# Fitting a minibinder to an excisionase family protein

How does a small protein grip a surface where greasy and charged side chains sit side by side? The site on this target, a putative DNA binding domain of an excisionase family protein from Micrococcaceae, poses that problem. One helix offers isoleucine, alanine, methionine and tyrosine among glutamates, arginine and lysine, and a neighboring stretch adds polar glutamines. A binder has to cover the nonpolar parts while leaving polar groups with partners or access to water.

The target sequence is: MDGSKAIDPKEAETVDNYTKPQQRWQNEAMPRFLTLADVAEQLQINSPQAYALVRSGELKAIQVGGRGQWRIEEKMLEQYIEDRYAEASRMIQEAKSKTSQP

The starting binder, with 78 residues and four helices, is: EDELEKFFSKLGFELKLRILERFEEDIMEKGNGEALEIFEEALREFEAARKKRKKKSGKDFRKAFLKVLEKVYEALLS

Backbone model:
Amino acid sequence: MDGSKAIDPKEAETVDNYTKPQQRWQNEAMPRFLTLADVAEQLQINSPQAYALVRSGELKAIQVGGRGQWRIEEKMLEQYIEDRYAEASRMIQEAKSKTSQP
Amino acid sequence: EDELEKFFSKLGFELKLRILERFEEDIMEKGNGEALEIFEEALREFEAARKKRKKKSGKDFRKAFLKVLEKVYEALLS
Repeated sequence: MDGSKAIDPKEAETVDNYTKPQQRWQNEAMPRFLTLADVAEQLQINSPQAYALVRSGELKAIQVGGRGQWRIEEKMLEQYIEDRYAEASRMIQEAKSKTSQP
Repeated sequence: EDELEKFFSKLGFELKLRILERFEEDIMEKGNGEALEIFEEALREFEAARKKRKKKSGKDFRKAFLKVLEKVYEALLS
């Protein structure tokens, strides 16, 4: 026990980067909820824009608490992104198909 | 093209990027490697325009984005 001073207190940190997840099932059973600020950051929009998305219903969300704090499940954010892609993809496909019409 | 530009004009940067990444997968599925390289170069320019906020001008950023949209259209229509 003695002589452990200054032996190498800094070298113990070199390989502590691998942290094993304890169980994968815990992540599946506990979906994460985002705040409006989280949504704004992830989509790179401002807070009024994020608020408009939930108020319009384009991004599914719930209000919690007596002050109406917004919470968005991560899967709803992913679904919103996929919906926007699907609409954009449809616009391209429709333009492509209509080149054979008038 | 004009409709697609208007659709995207309402979206923030990250959502644009997420959608473009899905189009990249579509372009890869068509098997046109040259179209994919052209798209990816335009995409890198778009991302670089976002990082260079020296002008903080929306015109340069918008122009880079429209170039990416043009490459999506060309790749998926050909």

Every structure and outcome here comes from computational prediction and assessment of the interface, not from measurement. Each trial mutates the best design so far, called the reference, and is compared with it. All mutations are in the binder.

## 1. What happens when F13 and E14 both become aliphatic?

F13I with E14L comes out far behind in the prediction. In the reference, binder F13 rests against target Q44, and binder E14 lies along target Q42, L43 and Q44. The variant cannot be placed reliably on the target. Branched, greasy side chains may suit this largely polar stretch poorly, though the two effects cannot be separated.

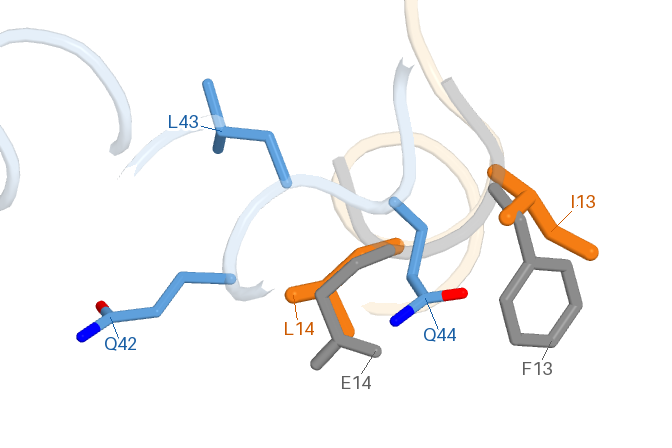
F13I and E14L, with old side chains in gray and new ones in orange, beside target Q42, L43 and Q44 in blue. These views use one predicted model apiece and draw its polar contacts as dashes; the discussion ignores those that don't recur across predictions.

## 2. What do shorter side chains do at 11 and 18?

The prediction puts L11A with R18N far behind. Binder L11, in a loop, only grazes target Y80 and R84, while binder R18 leans on target I81. The variant has no dependable binding position. Both replacements have less reach, so they may leave this part of the target helix uncovered.

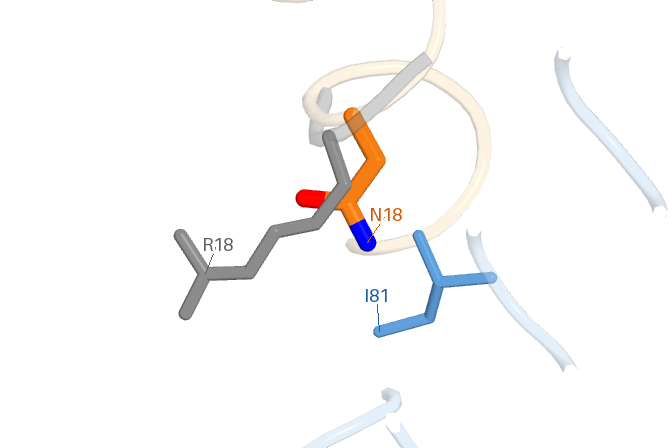
R18N near target I81, with the variant overlaid on the earlier design's pose.

## 3. How do polar residues fare at 7 and 12?

F7D with G12N falls far behind, with no clear predicted docking. The ring of binder F7 spans target R84, E87, A88 and M91, and binder G12 brushes target L43, Q44 and I45. Aspartate would remove that ring and bring a negative charge near E87. That is a plausible cause, although the loop may also depend on glycine's flexibility.

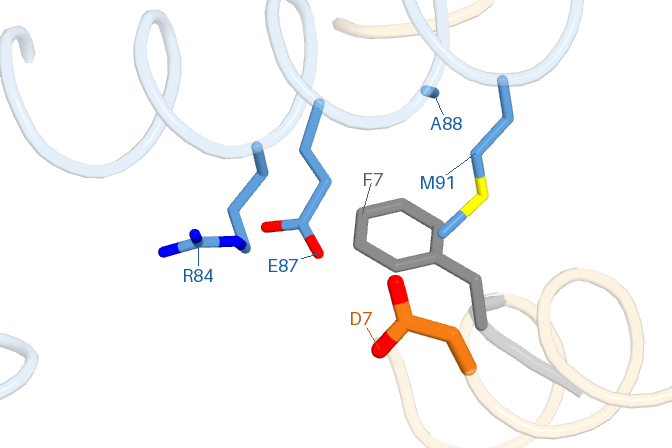
F7D overlaid on the earlier design's pose, with target R84, E87, A88 and M91.

## 4. Does it matter which positive residue sits at 22?

R22K comes out about level in the prediction. Binder R22 lies against target Y85. Lysine keeps that contact and also meets target E82, forming a salt bridge. The new charge pair brings no evident gain, perhaps because pairing charges means giving up some of their water. The starting design remains the reference.

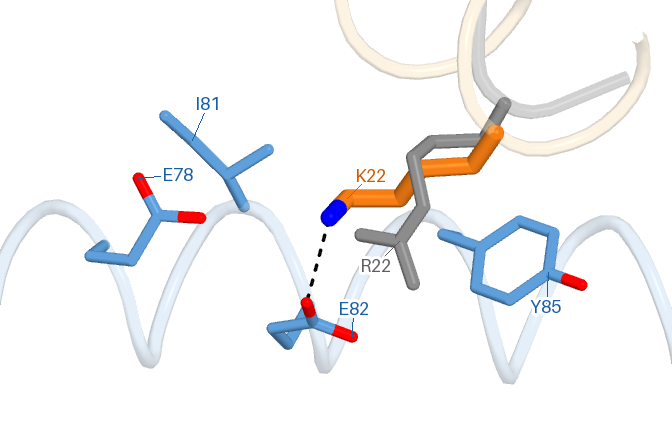
R22K with target E78, I81, E82 and Y85.

## 5. What about tryptophan at 7 and methionine at 15?

Together, F7W and L15M land far behind in the prediction. Binder F7 covers the target helix from R84 to M91, and binder L15 nestles against target Y80, I81 and R84. Both replacements are hydrophobic, yet the variant's placement is uncertain. Shape may therefore matter as well as greasiness at one or both positions.

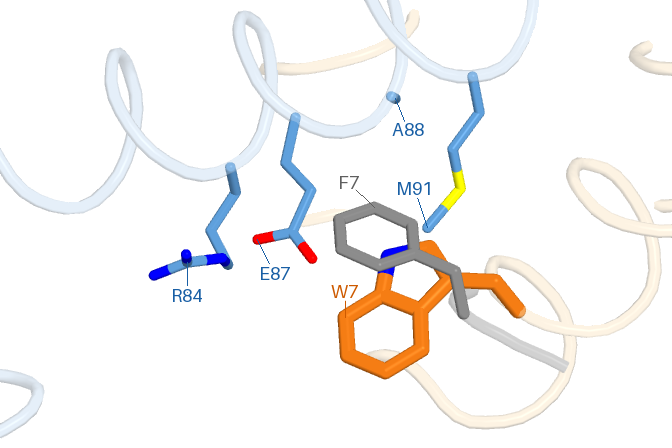
F7W beside target R84, E87, A88 and M91, with the variant set onto the earlier design's pose.

## 6. What does a positive charge do at 76?

L76R comes out far behind, and the prediction finds no convincing complex. Binder L76, on the fourth helix, touches target I92 and makes a backbone hydrogen bond to target K96. Here a single mutation is responsible. Arginine probably makes a poor partner for the nonpolar I92, and its charge may also repel K96.

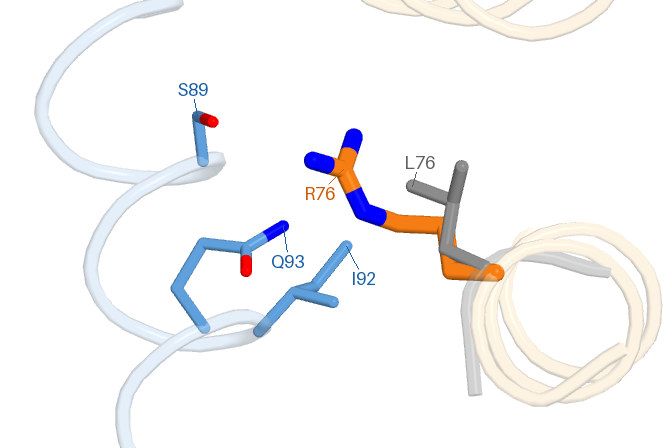
L76R superimposed on the earlier design's pose, with target S89, I92 and Q93.

## 7. How does valine compare with leucine at 77?

L77V finishes roughly even with the reference in the prediction. Both side chains sit against target K96. Elsewhere, a close approach between the positive charges of binder K30 and target K96 disappears, without apparent benefit. The smaller side chain seems adequate in this setting, but the mutation is not carried forward.

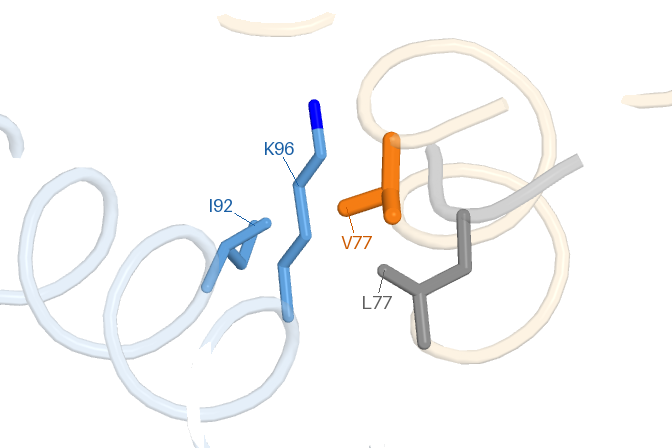
L77V with target I92 and K96.

## 8. What if positions 26 and 50 become nonpolar?

D26V with R50L ends up far behind in the prediction. Binder D26 hydrogen bonds to target Y85, and binder R50, on the third helix, hydrogen bonds to target Q44. Neither new side chain can make such a bond. Losing one or both may be why the variant has no trustworthy position on the target.

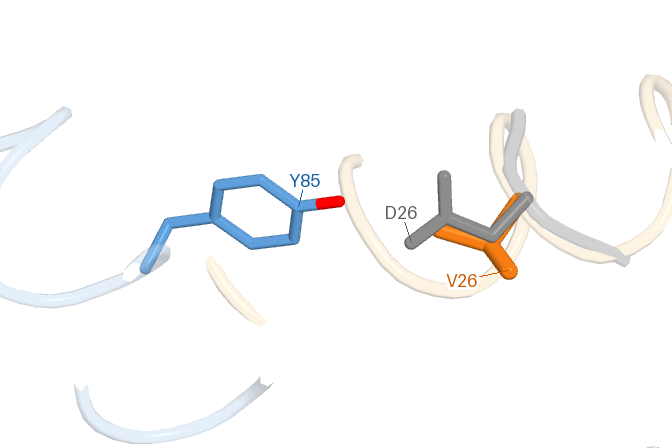
D26V next to target Y85, with the variant laid over the earlier design's pose.

## 9. What do smaller residues do at 14 and 15?

E14G with L15A comes out ahead in the prediction. Binder E14 lay along target Q42, L43 and Q44, whereas G14 makes a backbone-to-backbone hydrogen bond with L43. Binder A15 gives up leucine's packing against target Y80, I81 and R84 and only skims L43 and I81. Binder R18 also gains a hydrogen bond to target Q42, and binder K30 no longer sits close to target K96.

Less bulk at the start of the second helix may let the two backbones meet, though neither mutation can take the credit alone. Both enter the new reference.

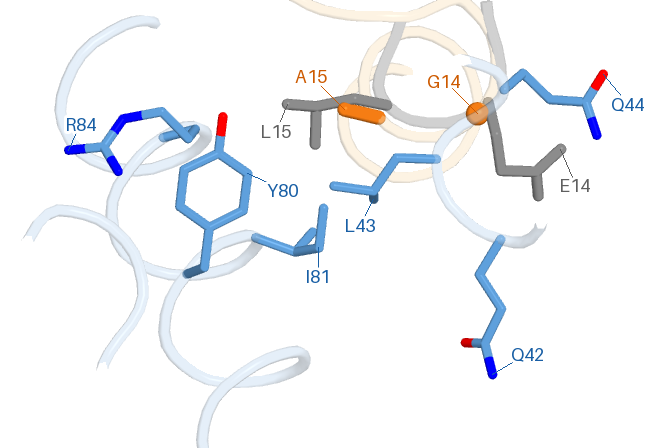
E14G and L15A among target Q42, L43, Q44, Y80, I81 and R84.

## 10. How does lysine at 22 combine with leucine at 72?

R22K with V72L moves ahead in the prediction. In the reference, binder R22 already forms a salt bridge with target E82 and touches Y85. K22 bridges to both target E78 and E82 while lying against I81, E82 and Y85. Binder V72 scarcely reaches target I92, but the longer L72 settles against it, and binder L76 regains its own contact there.

Since R22K alone was level in trial 4, better coverage of I92 is a tempting explanation. The background has changed, however, so lysine may contribute too. Both mutations are carried forward.

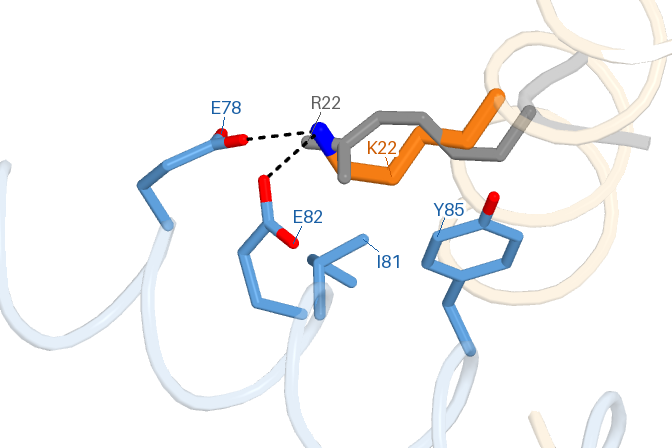
R22K alongside target E78, I81, E82 and Y85.

## 11. What happens with serine at the binder's first position?

The prediction places E1S ahead. Neither glutamate nor serine keeps a steady contact with the target from this terminal loop, so the contacts do not explain the gain. E1S joins the reference.

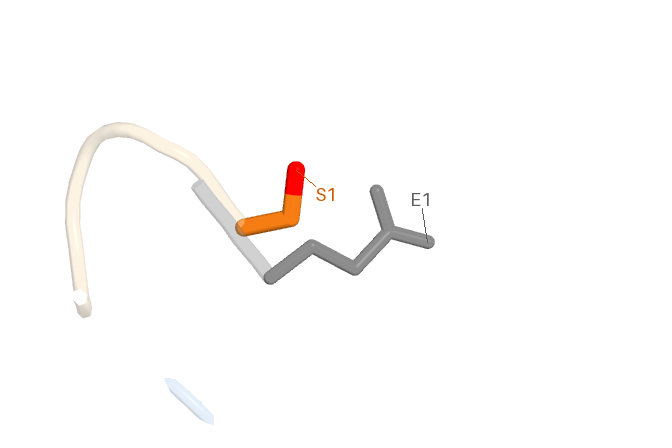
E1S, with no target residue near enough to be drawn.

## 12. How do arginines fare at 3 and 8?

E3R with F8R drops far behind, without a reliable predicted complex. Binder E3 only brushes target M91, while binder F8 sits against target A88. Alanine's methyl group offers nothing to a charge, which makes F8R the likelier cause, though the pair does not isolate it.

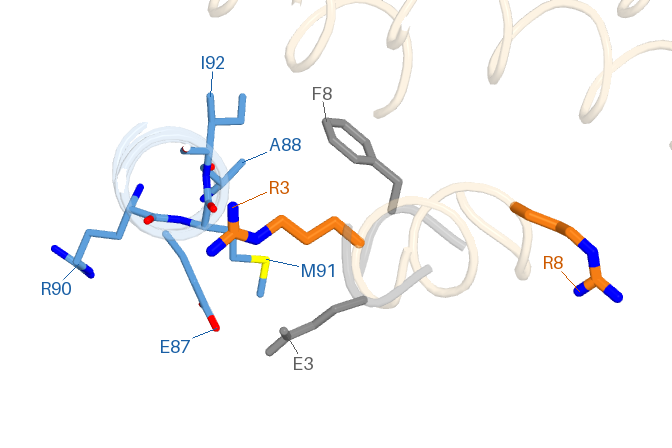
E3R and F8R overlaid on the earlier design's pose, with target E87, A88, R90, M91 and I92.

## 13. What about lysine at 7 with arginine back at 22?

F7K with K22R comes out far behind in the prediction. The pair removes the binder's ring from target R84, E87, A88 and M91, and replaces the lysine that touches target I81 and Y85 and pairs with E82. No clear binding arrangement emerges. Earlier designs dock with arginine at 22, so suspicion falls mainly on the loss of F7.

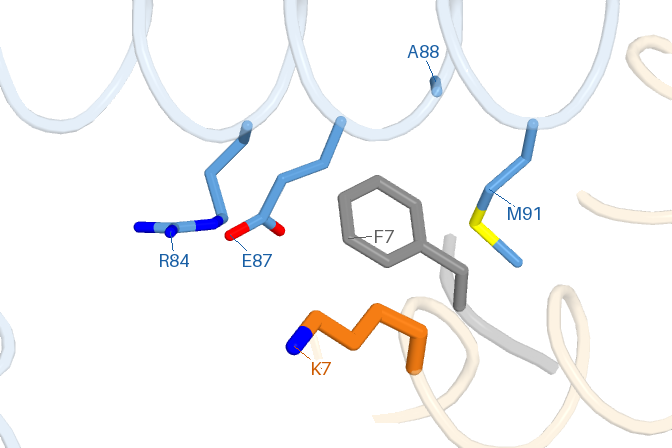
F7K with target R84, E87, A88 and M91.

## 14. How does glycine at 57 combine with valine at 77?

S57G with L77V trails far behind in the prediction. Binder position 57, in a loop, has no lasting target contact before or after, and V77 only grazes target K96 where leucine rested against it. L77V was level in trial 7, so this small contact change is an incomplete explanation. Glycine may loosen the loop, or valine may cost more in this background.

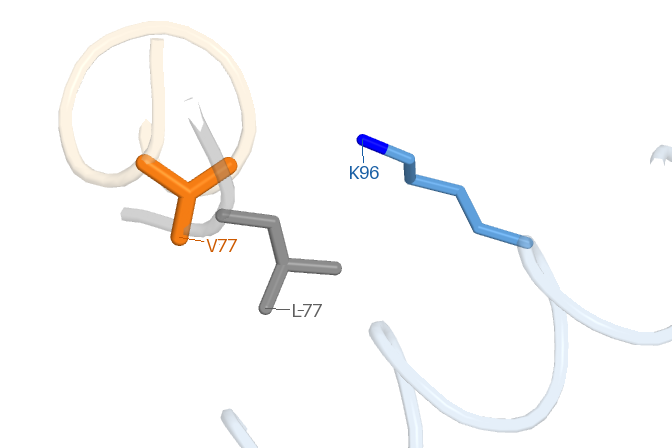
L77V near target K96, with the old binder overlaid on the new pose.

## 15. How does aspartate at 13 combine with valine at 77?

The prediction leaves F13D with L77V far behind. Like F13, binder D13 hydrogen bonds backbone to backbone with target L43 and touches Q44, and binder V77 still meets target K96. The losses appear elsewhere: binder L4 leaves target A88, binder R50 loses its hydrogen bond to target Q44, and binder L76 leaves target I92. This suggests a shift across the interface, which either mutation could contribute to.

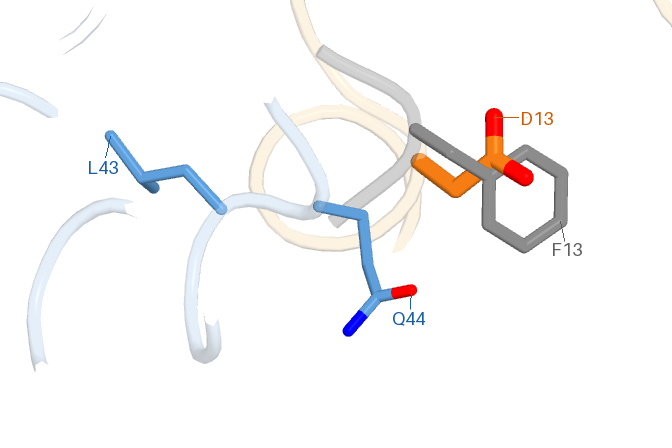
F13D with target L43 and Q44.

## 16. What do leucine at 8 and glutamate at 11 do?

F8L with L11E comes out far behind in the prediction. In the reference, binder F8 contacts target A88, and binder L11 now lies against target R84. Glutamate could in principle pair with that arginine, but the variant cannot be positioned with confidence. Nonpolar contact with R84 may matter more than charge pairing, or leucine may fail to fill the space left by F8.

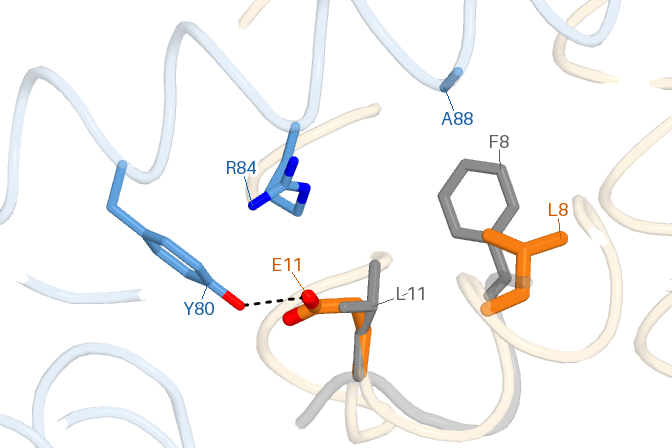
F8L and L11E with target Y80, R84 and A88.

## What does this target want from a binder?

The best design is the reference from trial 11, carrying E1S, E14G, L15A, R22K and V72L. It comes out far ahead of the start in the prediction, with a confidently modelled interface.

Its sequence is: SDELEKFFSKLGFGAKLRILEKFEEDIMEKGNGEALEIFEEALREFEAARKKRKKKSGKDFRKAFLKVLEKLYEALLS

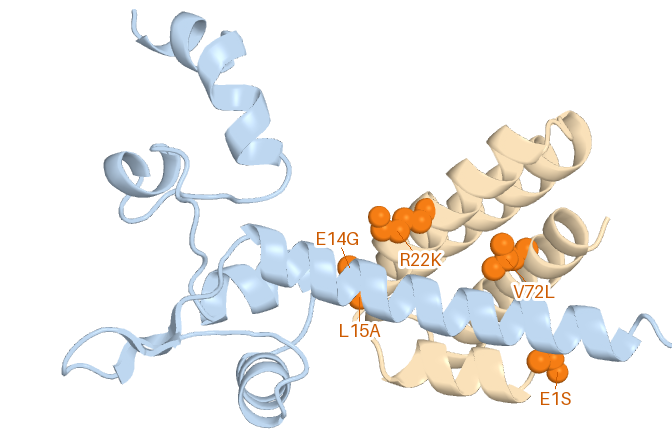
The whole final complex, with the target in pale blue, the binder in pale orange and side chains that differ from the start as orange spheres.

The predictions favor a hydrophobic face along the target helix. Binder L4, F7, F8 and F23 gather around target A88, binder L11 and I19 meet target R84, and binder L72, Y73 and L76 help cover target I92. Leucine is the safer choice at binder position 77, beside target K96.

Around that face, they favor matched polar groups: positive binder R18 and K22 opposite target E78 and E82, and hydrogen bonds from binder D26 to target Y85 and from binder R50 to target Q44. Near target L43, they favor small residues at binder positions 14 and 15, with F13 and G14 bonding to the target's backbone.

The clearest thing to avoid is arginine at binder position 76. The predictions also disfavor replacing the phenylalanines at 7, 8 and 13, shortening or charging L11, and making 26 and 50 nonpolar, although that evidence comes from paired mutations.